Researcher: A tyrosine on one target helix meets an aspartate and two phenylalanines from our 63-residue minibinder. The target is an SRPBCC domain-containing protein from Flammeovirga, or one domain of it.

Target sequence: MKIIVEENIPLGQEKLWEVITHIDHLHQWFFKEVQSFQLEIGFTTVFDVQSNTRTFPHRWEVIDINRDTSYTLKWEYDGYIGTSTLQFSIKAVSNQESIITVIADGIDSFPQDIEEFKPESCRAGWNYFIKERLKPYTITLK

Starting binder: MTLEELAEDFGKFRAEEPDEEKAANIFRGFLLLLGVTDPEEIEELAEIFLEGYREERRRRARQ

The two are predicted to dock like this:
Amino acid sequence: MKIIVEENIPLGQEKLWEVITHIDHLHQWFFKEVQSFQLEIGFTTVFDVQSNTRTFPHRWEVIDINRDTSYTLKWEYDGYIGTSTLQFSIKAVSNQESIITVIADGIDSFPQDIEEFKPESCRAGWNYFIKERLKPYTITLK
Amino acid sequence: MTLEELAEDFGKFRAEEPDEEKAANIFRGFLLLLGVTDPEEIEELAEIFLEGYREERRRRARQ
Repeated sequence: MKIIVEENIPLGQEKLWEVITHIDHLHQWFFKEVQSFQLEIGFTTVFDVQSNTRTFPHRWEVIDINRDTSYTLKWEYDGYIGTSTLQFSIKAVSNQESIITVIADGIDSFPQDIEEFKPESCRAGWNYFIKERLKPYTITLK
Repeated sequence: MTLEELAEDFGKFRAEEPDEEKAANIFRGFLLLLGVTDPEEIEELAEIFLEGYREERRRRARQ
């Protein structure tokens, strides 16, 4: 099952590509906990998403790249059965505007005994990151 | 950003949903996607989510 979120972003394709691939940018709109990020097929990183009392290990692997256009992450959690993929894709609208598309796939591979797990939660989460984190951040870069 | 900061901010983002319980359930599901599986941690974060949700709904009601 695929979840697709799409949004207009007020940056040209080349700049938006930097925003979604460079670690200093990822720290601003995505996860500040990311320790390293290299856009190379097979690159892996593990980082801990944190609450005040606990840490939640995340694992990323870069599994596909189309330079300046798209890349795909495999996303797993240590000690947690299930694997999903996340693709970021950029399409230019003009020199100063692009469309970002996020495709999250494989969410039905997570623990099947959790009945509250819903595609709607996945869609809401990616809408949050794109519309409330990424887009406002890109506006500060103009 | 900590999960507590994310919870409050996500609550404000979801304030257009008038059903508070539905909005919180969506957030609980998103926590599972972030690897948060401990029921006690989920409920603590859901309480923070609701603080943001309720504050934003009050703000919108004044307009």

Modeller: That tyrosine is Y128. All structures and binding outcomes here are computed, with no experiment behind them. Each design is compared with the incumbent, the best binder so far, and mutations carry forward only when their design replaces it.

Researcher: Would F13L be worth keeping for binding?

Modeller: No, predicted binding declines sharply. Binder F13 lies against target N127, Y128 and E132, whereas the leucine design has no reliable placement. The smaller side chain probably cannot replace the ring's broad surface.

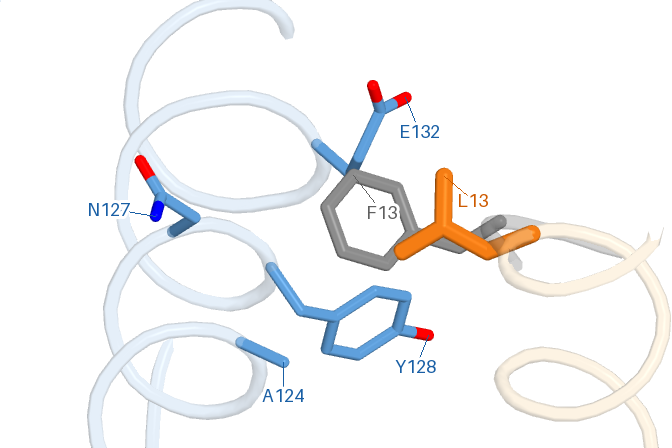
F13L beside target N127, Y128 and E132, with the old side chain gray, the new one orange and target residues blue. Here and below, any dashes link polar atoms that lie close in one sampled model; a bond that most other predictions lack is treated as absent in the text.

Researcher: Is F30N with L32F an upgrade?

Modeller: No, a large predicted downgrade. Binder F30 meets target G125 and F129, and binder L32 meets target I114; afterwards, docking is uncertain. Either added polarity or added bulk could be responsible.

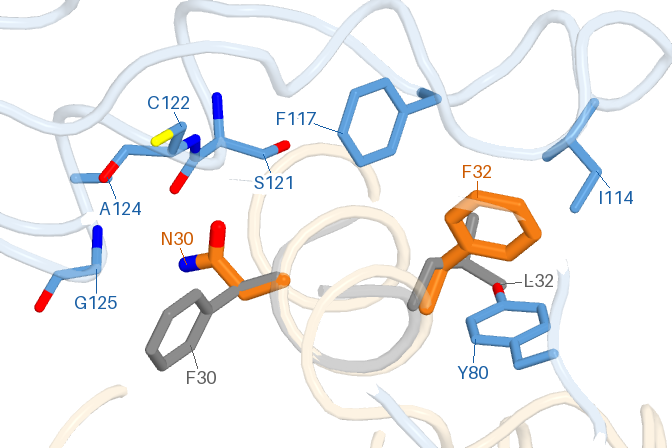
F30N and L32F laid onto the earlier pose, near target I114, F117 and G125.

Researcher: Is the L6K design a weaker or stronger partner?

Modeller: Much weaker, the prediction suggests. Binder L6 only grazes target Y128 and F129, yet lysine leaves no convincing complex. A charge may be unwelcome beside those rings.

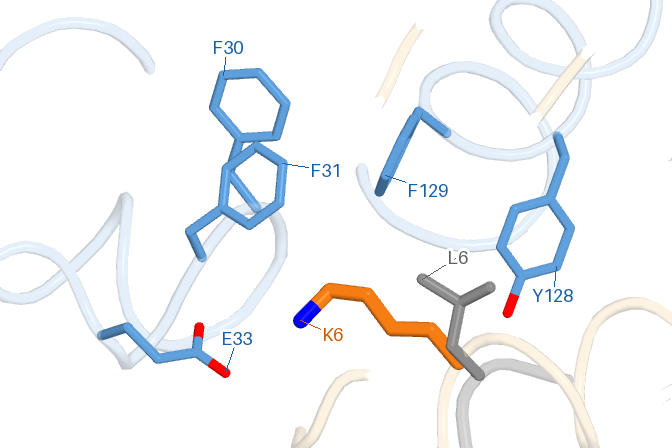
L6K near target F31, Y128 and F129.

Researcher: Would L33I be worth adopting?

Modeller: Yes, predicted binding improves, making this the incumbent. Both residues touch target S121 and C122 and hydrogen-bond through their backbone to target Y77. Binder L6 gains packing against target F129, so isoleucine's branching may subtly reseat the binder.

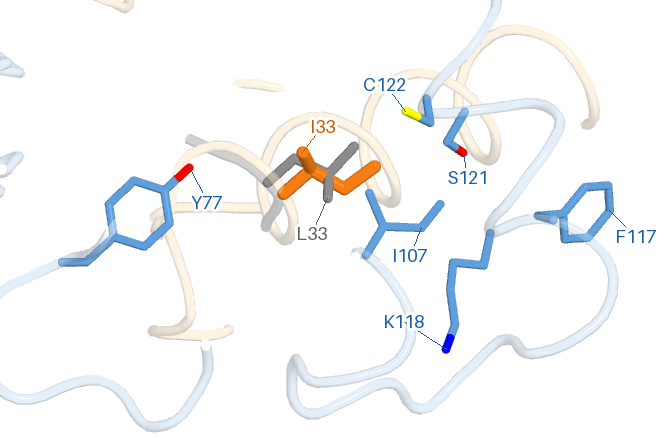
L33I beside target Y77, S121 and C122.

Researcher: Is L3F with E44R an upgrade over that?

Modeller: Yes, a predicted upgrade, and both carry forward. Binder F3 keeps leucine's contacts with target V49, S51 and F56 and its backbone bond to Q50. Binder R44 hydrogen-bonds to target T53, where glutamate had no lasting partner. Elsewhere, binder L6 moves from target F129 to Y128, and binder R14 and F30 gain target A124 and W126, respectively. Neither mutation can be credited alone.

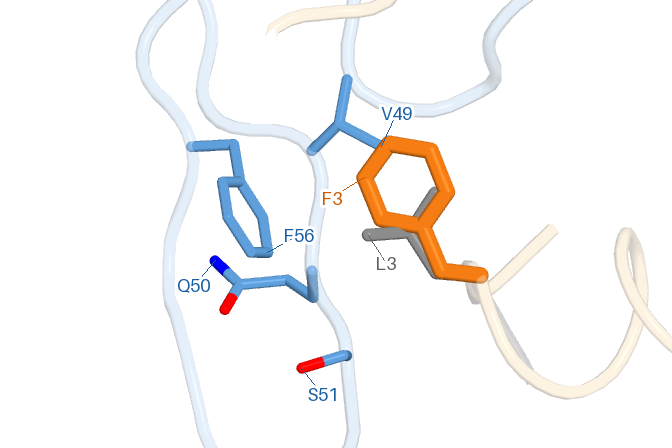
L3F beside target V49, Q50, S51 and F56.

Researcher: Does R14M with I33S make a weaker or stronger partner?

Modeller: Weaker, as modelled. Binder M14 scarcely reaches target A124. Binder S33 keeps the backbone bond but trades target I107, S121 and C122 for F110. Small, polar serine may fill that space poorly, though either mutation could contribute.

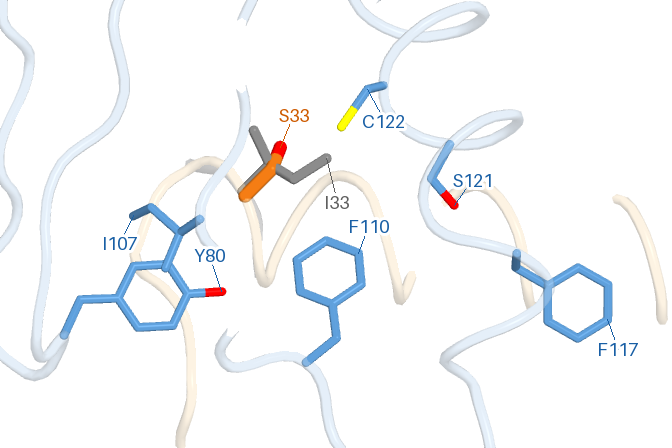
I33S among target I107, F110, S121 and C122.

Researcher: Would R14K with L34Y be worth keeping?

Modeller: No, expected binding falls steeply. Binder R14 touches target A124, and binder L34's backbone bonds to target H58, but the mutant finds no dependable pose. Lysine preserves the charge, so tyrosine's bulk is a plausible but unproven cause.

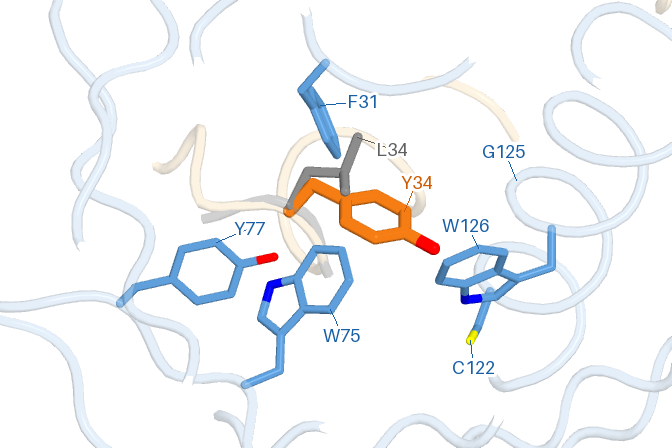
L34Y among target F31, W75, Y77 and W126.

Researcher: Is P39N an upgrade?

Modeller: No, a predicted sideways move, so the incumbent stays. Neither residue, in the binder's third helix, makes sustained contact with the target.

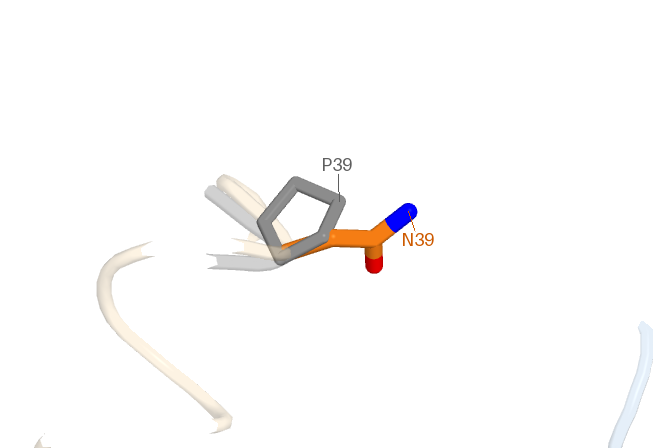
P39N, with no target residue close enough to draw.

Researcher: Is R14M with P39N weaker or stronger?

Modeller: Stronger in the prediction, and both join the incumbent. Binder M14 only brushes target A124, binder N39 has no steady partner, and binder I26 loses packing against target S121, so contacts don't explain the gain. Since P39N alone is neutral, methionine seems helpful, at least in this pairing, which points to serine in the earlier decline.

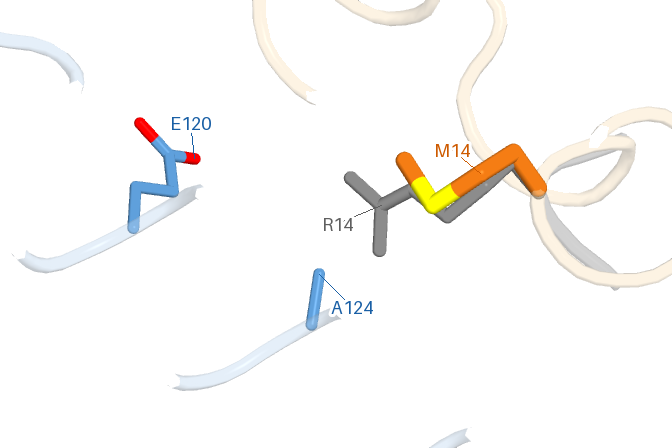
R14M near target E120 and A124.

Researcher: Would L34Q be worth adopting?

Modeller: No, computed binding drops greatly, with no trustworthy pose. Glutamine could in principle keep leucine's backbone bond to target H58, so I infer that the side chain matters too. Both glutamine and tyrosine bring polar groups into largely aromatic surroundings.

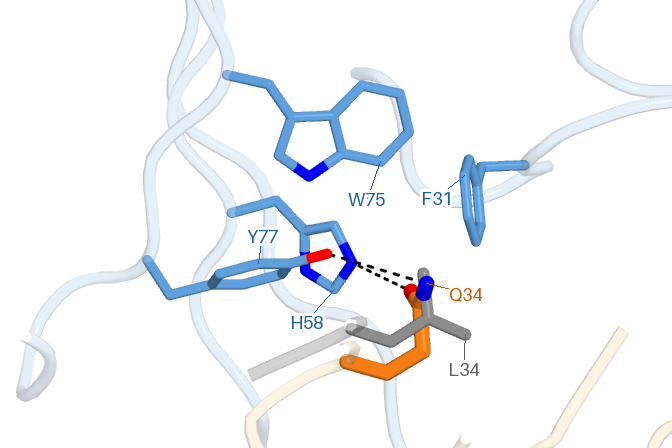
L34Q among target F31, H58, W75 and Y77.

Researcher: Is F10P with V36A an upgrade?

Modeller: No, a severe predicted downgrade. Binder F10 covers target A124, G125 and Y128, while binder V36 meets target F56; the mutant cannot be placed reliably. Both mutations remove nonpolar surface, and proline may also disrupt the first helix.

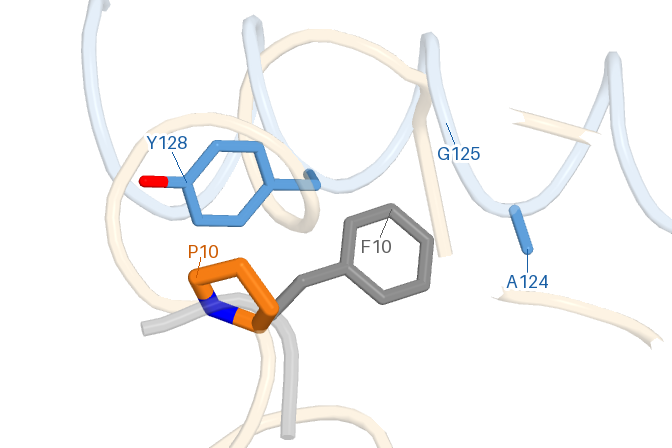
F10P laid onto the earlier pose, beside target A124, G125 and Y128.

Researcher: Does E4Q with F13Y weaken or strengthen binding?

Modeller: It is predicted to weaken it greatly. Binder E4 touches target S51 and N52 and hydrogen-bonds to the latter's backbone; glutamine holds neither. Binder Y13 keeps target Y128 and E132 but loses N127. Binder F3 also loses its backbone bond to target Q50. The two mutations' effects can't be separated.

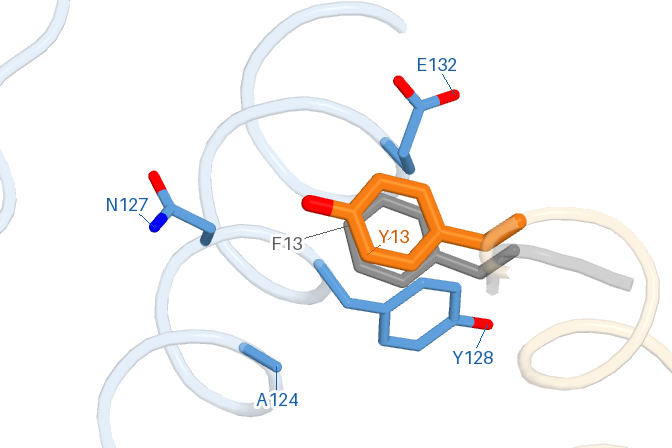
F13Y beside target N127, Y128 and E132.

Researcher: Would E4K with L6S be worth keeping?

Modeller: No, modelled binding declines heavily, and the pose shifts. Binder K4 lets go of target S51 and N52, while binder S6 only skims target Y128. Glutamine and lysine both lose those loop contacts, suggesting that the target backbone there prefers a carboxylate.

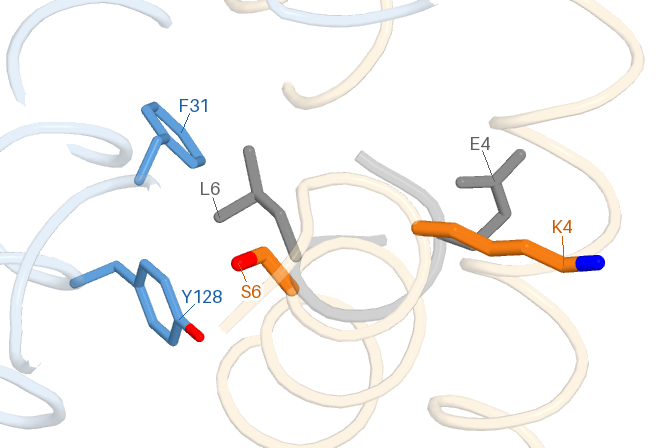
E4K and L6S, with the old binder laid onto the new pose and target F31 and Y128 drawn.

Researcher: Is I33W an upgrade?

Modeller: No, a major computed downgrade. Tryptophan keeps the backbone bond to target Y77 and contact with C122, but exchanges S121 for I107 and F117. Binder F30 loses target W126, so the large ring may disturb neighbouring packing.

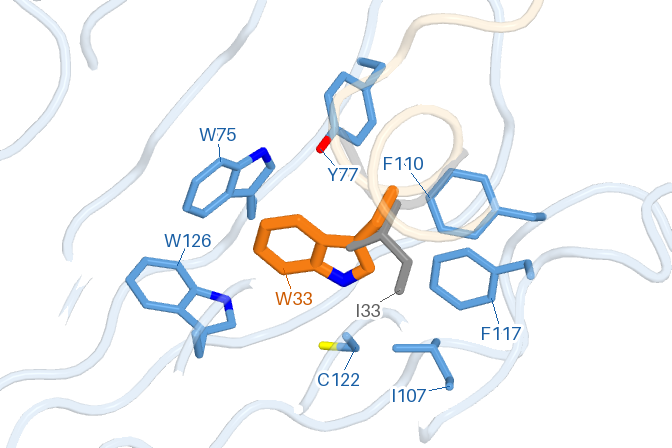
I33W among target Y77, I107, F117 and C122.

Researcher: Is F13V a weaker or stronger partner?

Modeller: Far weaker, by prediction. Valine still meets target Y128 and E132 but misses N127. Together with leucine and tyrosine, it suggests a preference for an aromatic ring without a hydroxyl, although tyrosine comes with a second mutation.

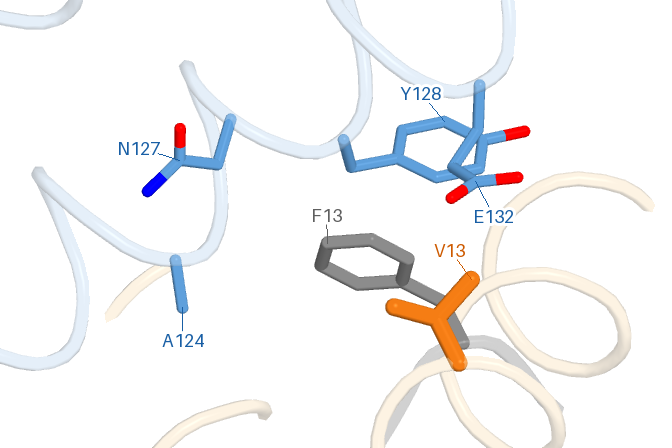
F13V beside target N127, Y128 and E132.

Researcher: Would G35W be worth adopting?

Modeller: No, predicted binding declines. Glycine hardly meets the target, whereas tryptophan lies against target Y77, Y80, F110 and P111. However, binder T37 loses target Y80. The binder loop may need glycine's backbone freedom more than extra surface.

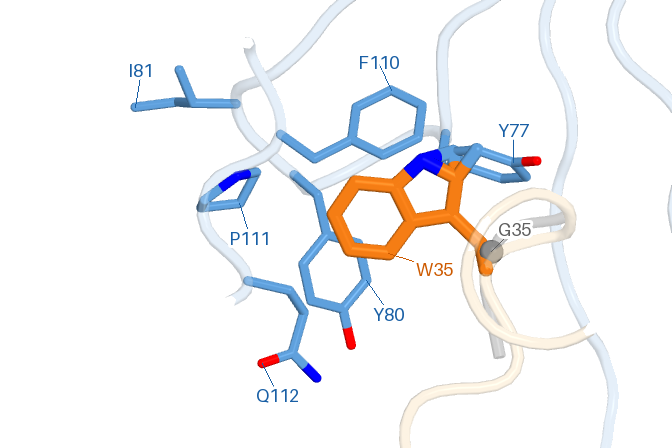
G35W beside target Y77, Y80, F110 and P111.

Researcher: Is F30T an upgrade?

Modeller: No, a steep downgrade in the model. Binder F30 rests against target G125, W126 and F129; with threonine, no credible complex emerges. Glycine leaves room on the target helix that a ring can probably fill better than small, polar threonine or asparagine.

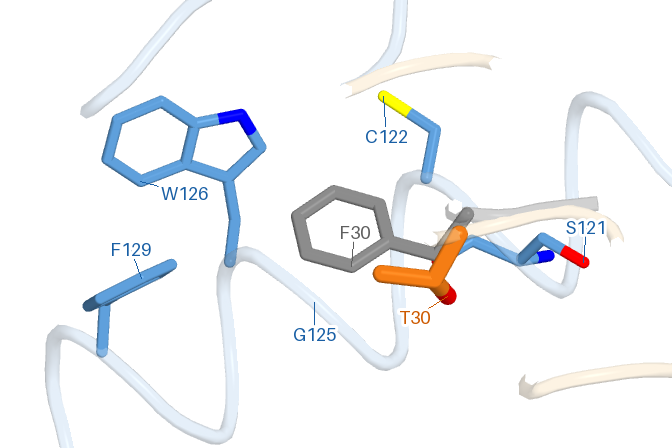
F30T beside target G125, W126 and F129.

Researcher: Is I33L with T37I weaker or stronger?

Modeller: Much weaker, as computed. Binder I33 contacts target S121 and C122, and binder T37 contacts target Y80; the mutant's placement is unresolved. Leucine allows docking in the starting design, so T37I or the combination may explain the severity.

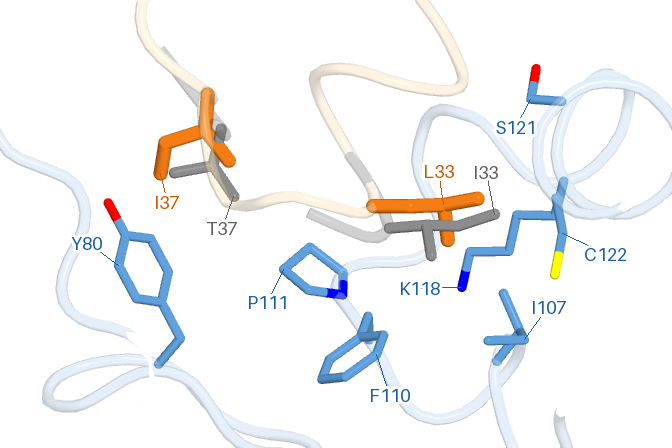
I33L and T37I near target Y80, S121 and C122.

Researcher: Would L6S alone be worth keeping?

Modeller: No, expected binding declines. Serine swaps packing against target Y128 for a hydrogen bond to target R133, while binder M1 and F3 lose backbone bonds to target E33 and Q50. As with lysine, polarity seems a poor substitute for leucine. The decline is milder than with E4K included, implying that E4K does its own harm.

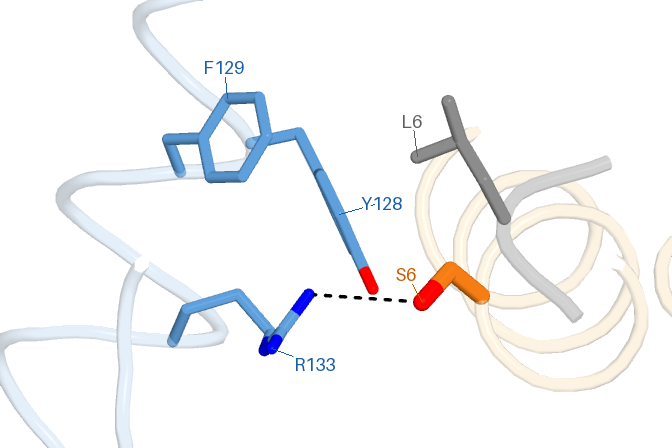
L6S near target Y128, F129 and R133.

Researcher: Which design is best overall?

Modeller: The one carrying L3F, R14M, L33I, P39N and E44R. It is predicted to bind far better than the start, with a confidently modelled interface.

Its sequence: MTFEELAEDFGKFMAEEPDEEKAANIFRGFLLILGVTDNEEIERLAEIFLEGYREERRRRARQ

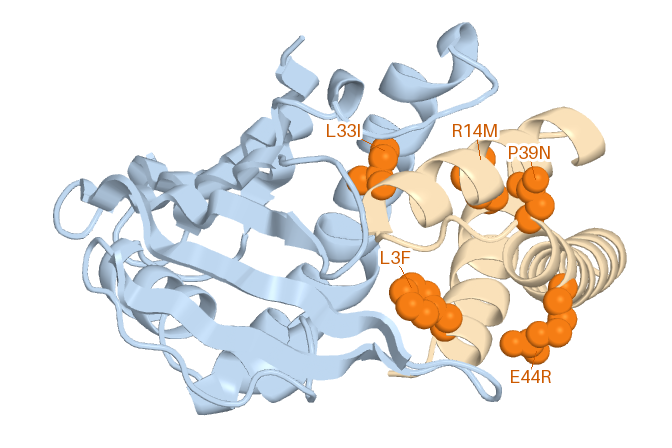
The final complex, with the target pale blue, the binder pale orange and side chains differing from the start as orange spheres.

Researcher: What does this target want from a binder?

Modeller: The predictions favor phenylalanines at binder positions 10, 13 and 30, plus leucine at 6, against the target helix bearing G125 and Y128. They favor medium-sized hydrophobic residues at binder I33 and L34, whose backbones bond to target Y77 and H58, followed by glycine at 35.

Along target V49 to F56, the favored design uses F3 and V36 for packing, E4, E41 and R44 for hydrogen bonds, and D38 for a salt bridge to target R54, though none of these is changed alone. Binder M14 appears useful despite little contact.

The predictions disfavor shrinking the central rings, putting polar groups at binder positions 6, 30 or 34, reversing the charge at 4, and placing tryptophan at 33 or 35, even where it touches more of the target.